# Nanobody mutations against a bacterial ASCH domain-containing protein

Our target is a bacterial ASCH domain-containing protein: MKGLIIKPNWADLILSGKKTWEIRGSNTKIRGTIALIKSGTGMIFGTAVLTKSFHVTQTALDQGFRNHRIPETVEITYEKPHVWELTAVKRFEEPIPYTHPKGAVIWVNLPDELF

Our starting nanobody, numbered sequentially along its chain, is: QVQLVESGGGLVQAGGSLRLSCAASGRTSNIIQMGWYRQAPGKQRELVAAIGTGGITNYGDFVKGRFTISRGNAKNTVYLQMNSLSVEDTAVYYCAAEDELDYPSRGDDNSLFDYWGQGTQVTVSS

In silico complex, binder last:
């Protein structure tokens, strides 16, 4: 299973179901169930289903607060922002430790046995 | 705003050691990870080491146990102990910090780090 590394504050919004649009600077071809990892913790906090990846305009970002939950006071500086759409969030009752692979920054390959 | 200042770079012979330091100042209360990236001429910037507030470390594959990241007592300073250096380690080394509350606003597209130092040159001679 692939794990996505997300800043803790934004990860909590995803884990609560409020944030369905994760904004990244590039497209991804990864689909299906992914693990949600809070950056810097060494822990998996839940899962979601990645359903779509698509480029968005600044207008779509300005109108999309209900989906991305990024306040106007926080600047998005990506040249080509993409939505990674997340659904079917499952928050774990207890976070699961994982072994962080050397050099992983965005995506982590996780053994299926952890789930 | 966070400012990062690197020190400890320089010229060293192959097989030698250097210790890099990075001090963070400004609004540091929301920093959740600090680390080191490097960039050689004509190459992409790559992760060397990172350390989170809980002490969880992450190293680039090329490090192979030669480098150790550690944090100072106040959590505003990180160190990179670099041992067994080779000419392939010649690069500009950048300190970086991740702020919990920023959405990736000042890093590159595939980095969670928001603040960057100006870099310190490490040159390894054969």
């Amino acid at each position: 299973m692939k794990g996505l590394i997300i800043k803790p504050n934004w990860a909590d919004l995803i884990l609560s179901g409020k944030k369905t649009w994760e904004i990244r600077g590039s497209n991804t071809k990864i689909r299906g169930t992914i693990a949600l990892i809070k950056s810097g913790t060494g822990m998996i906090f839940g899962t979601a289903v990645l359903t779509k990846s698509f480029h968005v305009t600044q207008t779509a970002l300005d109108q999309g607060f209900r989906n991305h939950r990024i306040p106007e006071t926080v600047e998005i500086t990506y040249e080509k922002p993409h939505v990674w759409e997340l659904t079917a969030v499952k928050r774990f009752e207890e976070p699961i430790p994982y072994t962080h692979p050397k050099g992983a920054v965005i995506w982590v390959n996780l053994p299926d046995e952890l789930f | 705003q966070v400012q990062l200042v690197e020190s400890g770079g320089g010229l060293v012979q192959a097989g030698g050691s250097l210790r890099l330091s990075c001090a963070a100042s400004g609004r540091t209360s929301n920093i959740i990870q600090m680390g080191w990236y490097r960039q050689a001429p004509g190459k992409q910037r790559e992760l060397v080491a990172a350390i989170g507030t809980g002490g969880i470390t992450n190293y680039g594959d090329f490090v192979k146990g030669r480098f150790t990241i550690s944090r100072g007592n106040a959590k505003n300073t990180v160190y990179l102990q670099m041992n067994s250096l080779s000419v392939e380690d010649t690069a500009v080394y950048y300190c970086a910090a991740e702020d919990e509350l920023d959405y990736p606003s000042r890093g590159d597209d595939n980095s969670l780090f928001d603040y960057w130092g100006q870099g310190t040159q490490v040159t390894v001679s054969s």

Every structure and binding outcome here is computed, and none is measured.

## E100D/D102L

We begin in CDR3, where Glu100 rests against target Pro8 and the backbone of Asp102 hydrogen-bonds to target Lys7 and Trp10. With E100D/D102L, predicted binding is much stronger, and this mutant becomes the baseline for comparison.

Asp100 adds contact with target Asn9, including a hydrogen bond to its backbone, while Leu102 keeps both backbone bonds. The shorter acid may fit this helix better, though either mutation could be responsible.

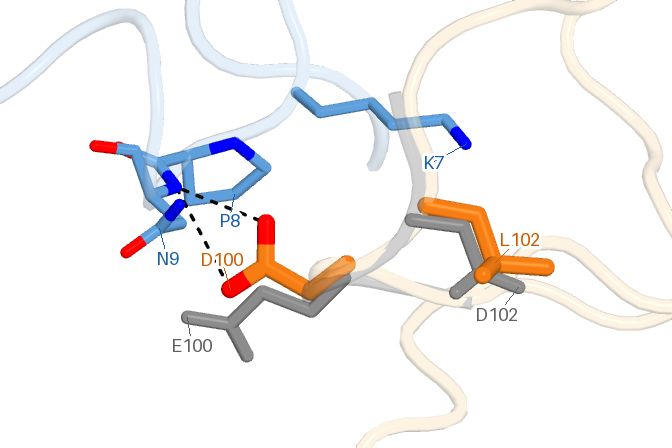
E100D/D102L beside target Lys7, Pro8 and Asn9, with old side chains gray, new ones orange and target residues blue. In every panel, a dashed line is a polar contact in that particular model; only those that persist from model to model count as bonds in the text.

## L102F/S105D

Next we enlarge that backbone-bonded Leu102 and put a charge at Ser105, which grazes target Tyr78. The predicted effect is strongly negative.

Phe102 keeps the backbone bonds and Asp105 only skims target Thr77 and Tyr78, but binder Leu101 loses target Asn9. These small shifts do not explain so large a drop.

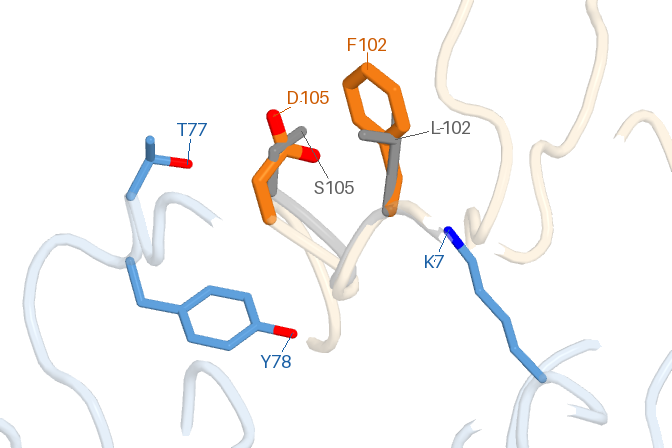
L102F/S105D with target Lys7, Thr77 and Tyr78.

## Q33R

In CDR1, Gln33 lightly touches target Ser39 and Gly40. Make it arginine, and predicted binding is weaker.

Arg33 does hydrogen-bond to target Ser39, so an added bond is no guarantee. Its bulk or charge may cost more than the bond returns.

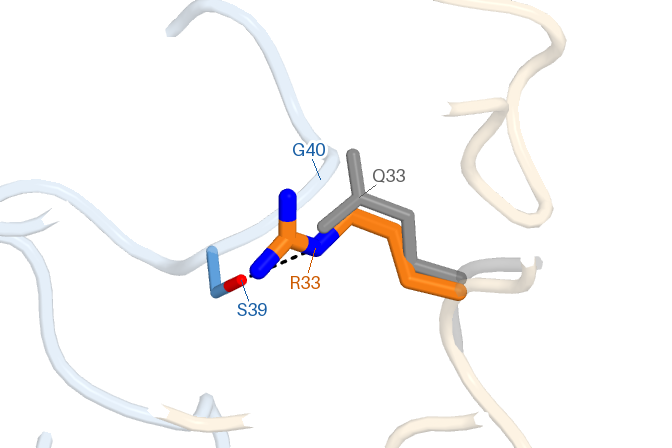
Q33R beside target Ser39 and Gly40.

## I56S/D114T

Ile56 in CDR2 lies against target Thr41 and Gly42, and Asp114 in CDR3 forms a salt bridge with target Lys7. Giving both small, neutral, polar side chains makes predicted binding much weaker.

No reliable binding arrangement emerges. Losing the nonpolar contact, the charge pair or both could be the cause.

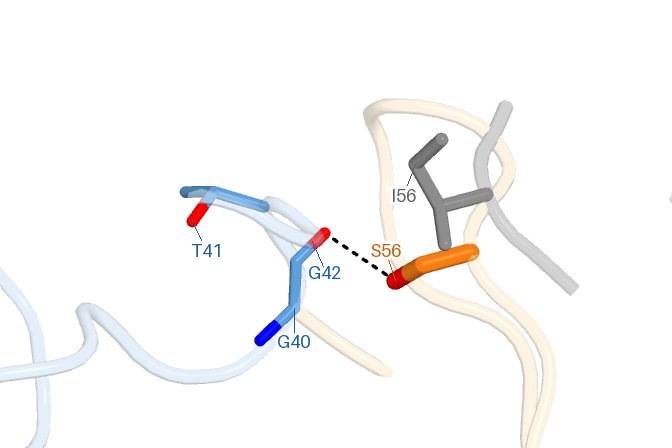
I56S near target Gly40, Thr41 and Gly42.

## N58D/Y103P

Asn58 in CDR2 hydrogen-bonds to the target's His100 and Gly103 backbone. Tyr103 in CDR3 sits against target Trp10, Ile23 and Ile70, bonding to Glu22 and the Ile23 backbone. For N58D/Y103P, the predicted effect is negative.

Asp58 loses target His100 and touches Lys102 instead. Pro103 trades the tyrosine's contacts for target Val74 and a backbone bond to Lys7. Either exchange could account for the decline.

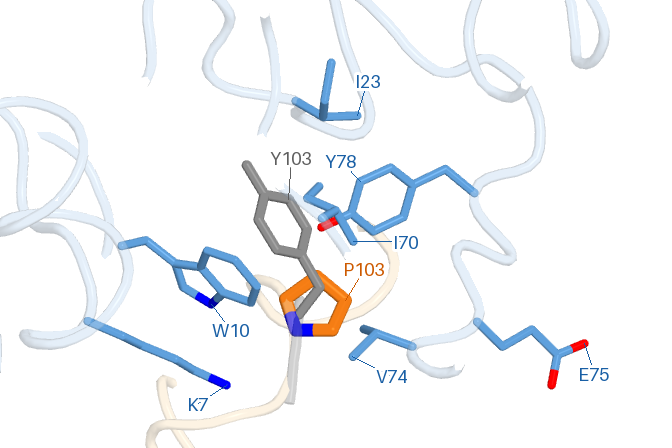
Y103P among target residues including Lys7, Trp10, Ile23, Ile70 and Val74.

## D99Y/D108Y

Two CDR3 aspartates now become tyrosines: Asp99, whose backbone bonds to target Lys7, and Asp108, which brushes target Ile106. Predicted binding comes out far weaker.

Tyr99 keeps the backbone bond, and Tyr108 finds no lasting partner. The contacts leave the result unexplained, though the aspartates might help shape the loop.

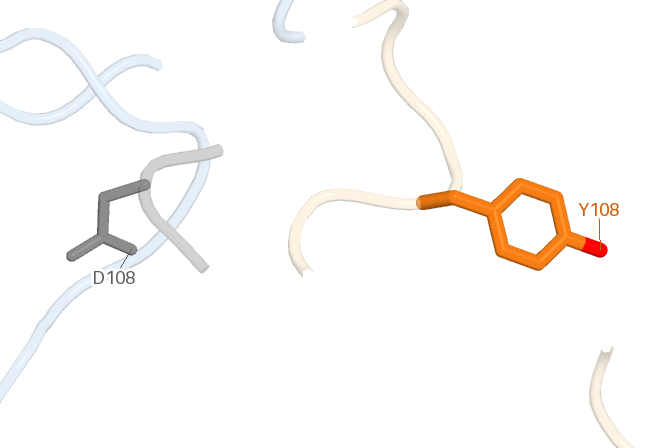
D108Y, with the old binder laid onto the new pose and no target residue close enough to draw.

## G52L

Gly52 in CDR2 just reaches target Gly40. What happens with leucine here? The predicted effect is large and negative.

The nanobody can no longer be placed confidently on the target. Leucine is plausibly too big for the space beside this target loop.

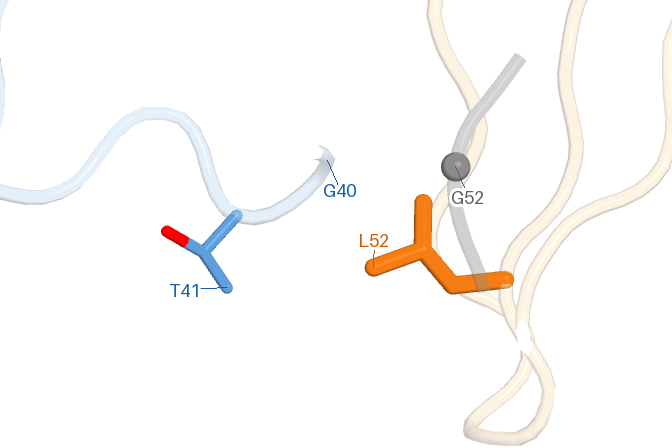
G52L beside target Gly40 and Thr41.

## S111N

Ser111 in CDR3 has no consistent contact with the target. Changing it to asparagine leaves predicted binding about the same, so we keep serine.

Asn111 finds no regular partner either, which probably explains the indifference.

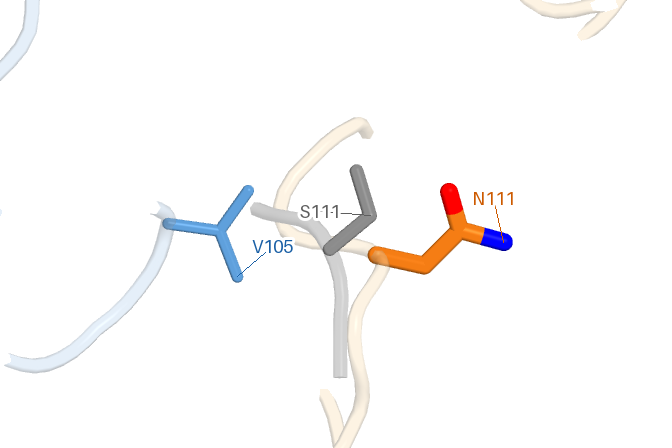
S111N near target Val105.

## I32S

Back in CDR1, Ile32 leans on target Lys7 and Pro8. With serine in its place, we see weaker predicted binding.

Ser32 retains only a glancing contact with target Pro8. The proline ring and lysine's carbon chain seem to suit a larger, nonpolar neighbor.

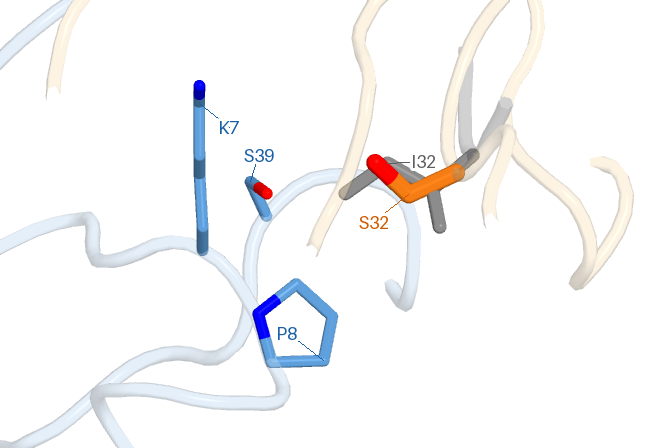
I32S with target Lys7, Pro8 and Ser39.

## G52S

We return to Gly52 and its faint contact with target Gly40, this time with serine. Predicted binding is stronger, and G52S joins the baseline.

Ser52 nestles against target Gly40 and hydrogen-bonds to its backbone. Among other adjustments, binder Ile56 shifts from target Gly42 to Gly40. Serine appears small enough to fit where leucine does not, while offering a hydroxyl to exposed backbone.

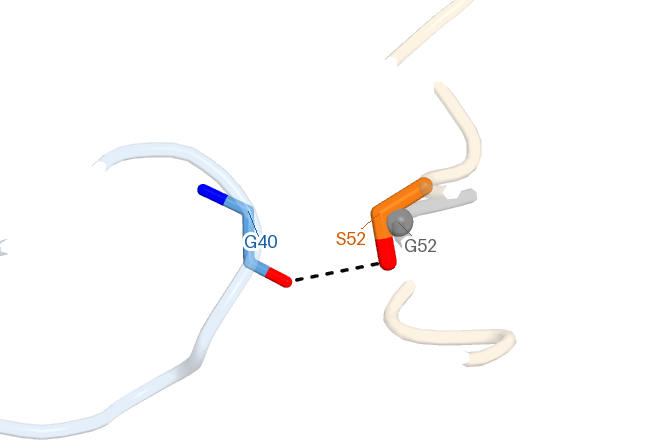
G52S beside target Gly40.

## G107W

Gly107 in CDR3 skims target Gly25 and Tyr78. With tryptophan here, the predicted effect is roughly neutral, and glycine stays.

Trp107 makes fuller contact with both target residues. Perhaps that gain is offset by losing glycine's backbone freedom.

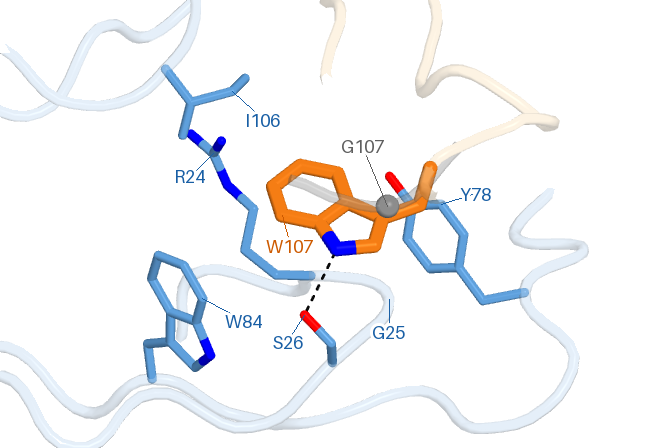
G107W among target residues including Gly25, Tyr78 and Trp84.

## L112F

Leu112 in CDR3 fits against target Ile5, Lys7 and Ile106. Swapping in phenylalanine weakens predicted binding.

On the target, Phe112 keeps Ile5 and Lys7 and gains Ile6, but loses Ile106. Both side chains are hydrophobic, so shape is the likely issue.

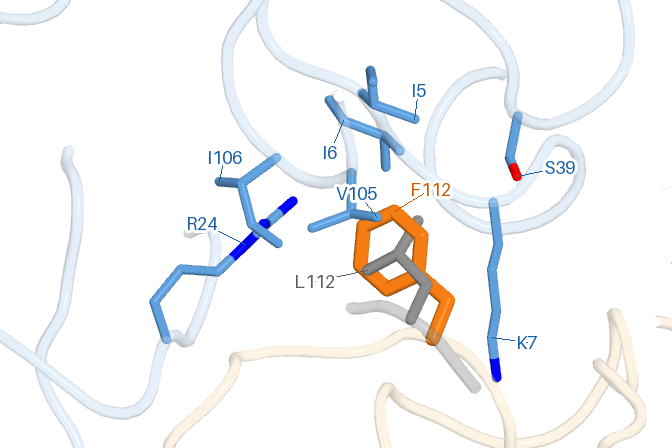
L112F with target Ile5, Ile6, Lys7 and Ile106.

## E98Y/S111W

This mutant adds two aromatics to CDR3. Glu98 lies along target Lys7 and hydrogen-bonds to Ser39, while binder Ser111 now grazes target Ile106. The predicted effect is sharply negative.

We get no dependable model of the complex. Removing an acid beside lysine may hurt, as may crowding by either ring, and we cannot separate these possibilities.

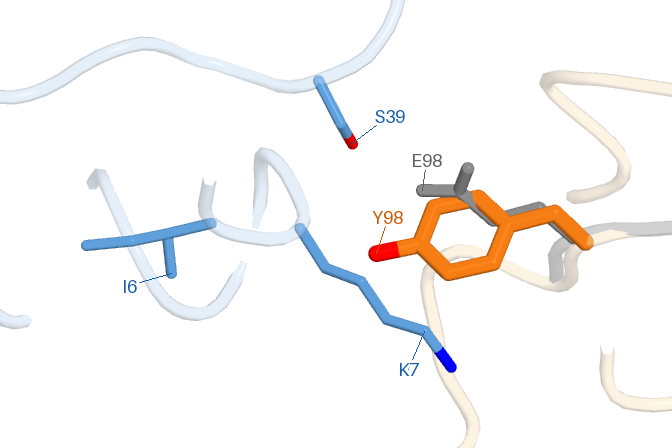
E98Y near target Ile6, Lys7 and Ser39.

## L101I/L112Y

Here we change two CDR3 leucines: Leu101, against target Asn9, and Leu112, against target Ile5, Lys7 and Ile106. The pair gives much weaker predicted binding.

Ile101 only brushes target Trp10 and Val74, and Tyr112 leaves leucine's partners for target Val105. A poor aromatic fit would agree with L112F, although L101I may contribute.

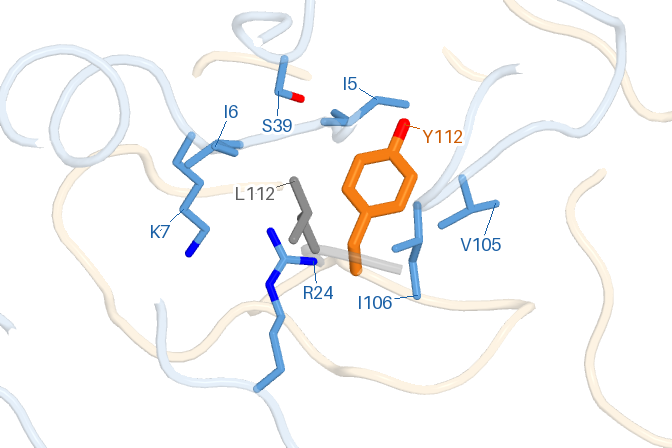
L112Y with target Ile5, Lys7, Val105 and Ile106.

## Y59M/Y103P

Tyr59 in CDR2 bonds backbone to backbone with target Gly103. Binder Tyr103 touches target Trp10, Lys19, Ile23 and Ile70, with hydrogen bonds to Lys19, Glu22 and the Ile23 backbone. For Y59M/Y103P, the predicted effect is positive, and both mutations enter the baseline.

Met59 preserves the backbone bond, and Pro103 settles against target Trp10, Ile70 and Val74. Nearby, binder Pro104 reaches target Arg24, while binder Asp100 and Ser105 gain hydrogen bonds to target Asn9 and Thr77, respectively.

Proline may stiffen the loop in a useful shape. Yet Y103P also appears in a mutant with weaker predicted binding, with another partner and baseline, so its own contribution remains uncertain.

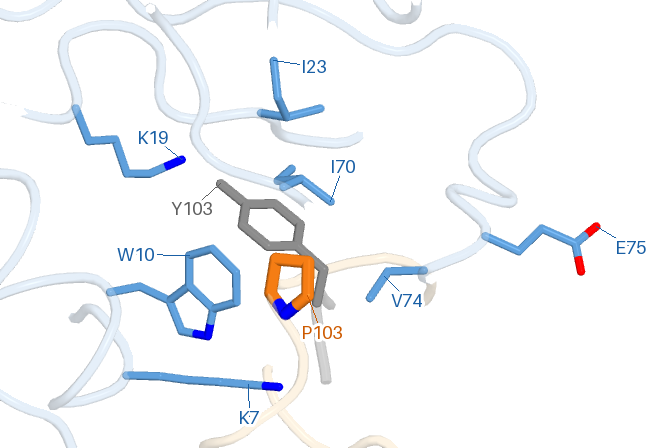
Y103P among target residues including Trp10, Lys19, Ile70 and Val74.

## N58V/L112M

Asn58 now hydrogen-bonds to the target's His100 and the backbone of its Gly103 and Ala104. Binder Leu112 contacts target Ile5 and Ile106. With N58V/L112M, predicted binding is far weaker.

Val58 still touches target His100 but forms none of those bonds. Met112 adds target Ile6 and Lys7, while framework Leu47 loses target Gly103 and Val105. The missing amide is a plausible cause, though neither mutation is tested alone.

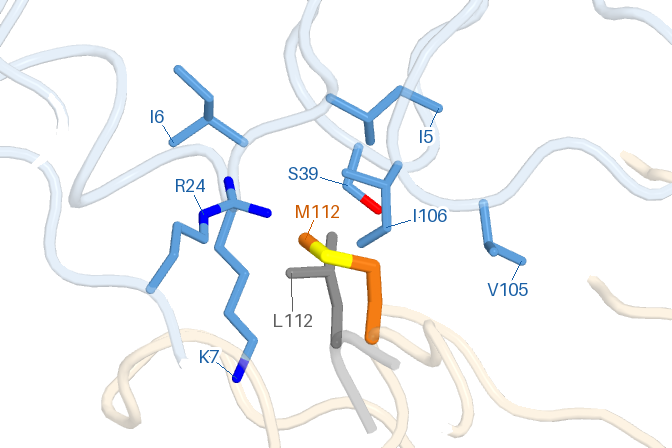
L112M with target Ile5, Ile6, Lys7 and Ile106.

## L112R

Now Leu112 alone, still against target Ile5 and Ile106, becomes arginine. This has a strongly negative predicted effect.

Arg112 abandons both isoleucines and hydrogen-bonds to the target's Ser39 and Val105 backbone. Binder Pro103 also loses target Trp10 and Ile70. A positive charge probably suits neither this nonpolar patch nor the neighboring target Lys7.

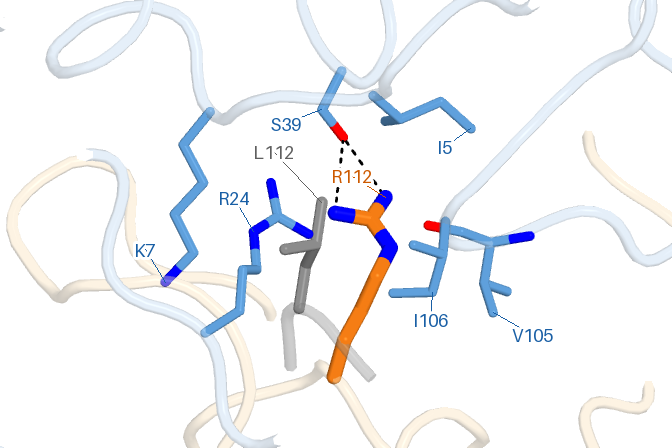
L112R with target Ile5, Ser39, Val105 and Ile106.

## D100F

Binder Asp100 touches target Pro8, hydrogen-bonds to the side chain and backbone of Asn9, and bonds through its own backbone to Trp10. Replacing it with phenylalanine leaves predicted binding much weaker.

Phe100 retains only target Pro8. This suggests that the helix favors a compact hydrogen-bond acceptor over a bulky ring.

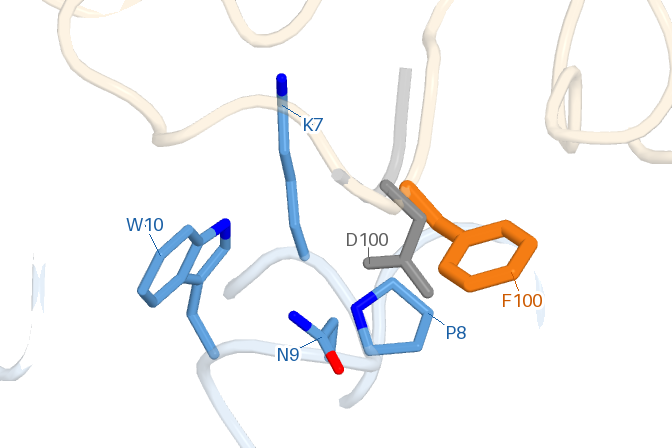
D100F beside target Lys7, Pro8, Asn9 and Trp10.

## G52S/Y59M/E100D/D102L/Y103P

The best design carries these five mutations, with a confidently modelled interface and much stronger predicted binding than the start.

Its sequence is: QVQLVESGGGLVQAGGSLRLSCAASGRTSNIIQMGWYRQAPGKQRELVAAISTGGITNMGDFVKGRFTISRGNAKNTVYLQMNSLSVEDTAVYYCAAEDDLLPPSRGDDNSLFDYWGQGTQVTVSS

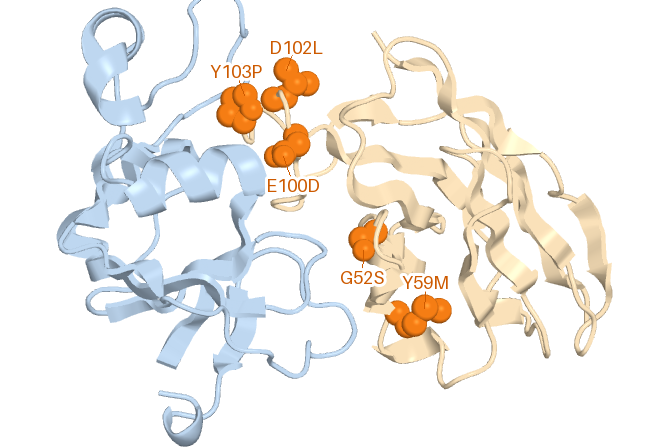
The final complex, with the target pale blue, the binder pale orange and side chains that differ from the start as orange spheres.

## What this target wants

The predictions favor acidic CDR3 residues around target Lys7 and the following helix: Glu98 and Asp114 beside the lysine, and a short Asp100 bonding to target Asn9. They also favor aliphatic contacts, with Ile32 against target Pro8 and Leu112 against target Ile5 and Ile106.

In CDR2, they favor a small polar Ser52 beside target Gly40, a nonpolar Ile56, and an Asn58 amide reaching target His100 and nearby backbone. Evidence for binder positions 56, 58, 98 and 114 comes only from paired mutations. The same caution applies to Pro103, which meets a hydrophobic target patch, and to Met59 and Leu102, which bond through their backbones.

The predictions argue against bulk at binder position 52, phenylalanine at 100, aromatics or arginine at 112, arginine at 33 and serine at 32. Extra contact alone, as with G107W, need not strengthen predicted binding.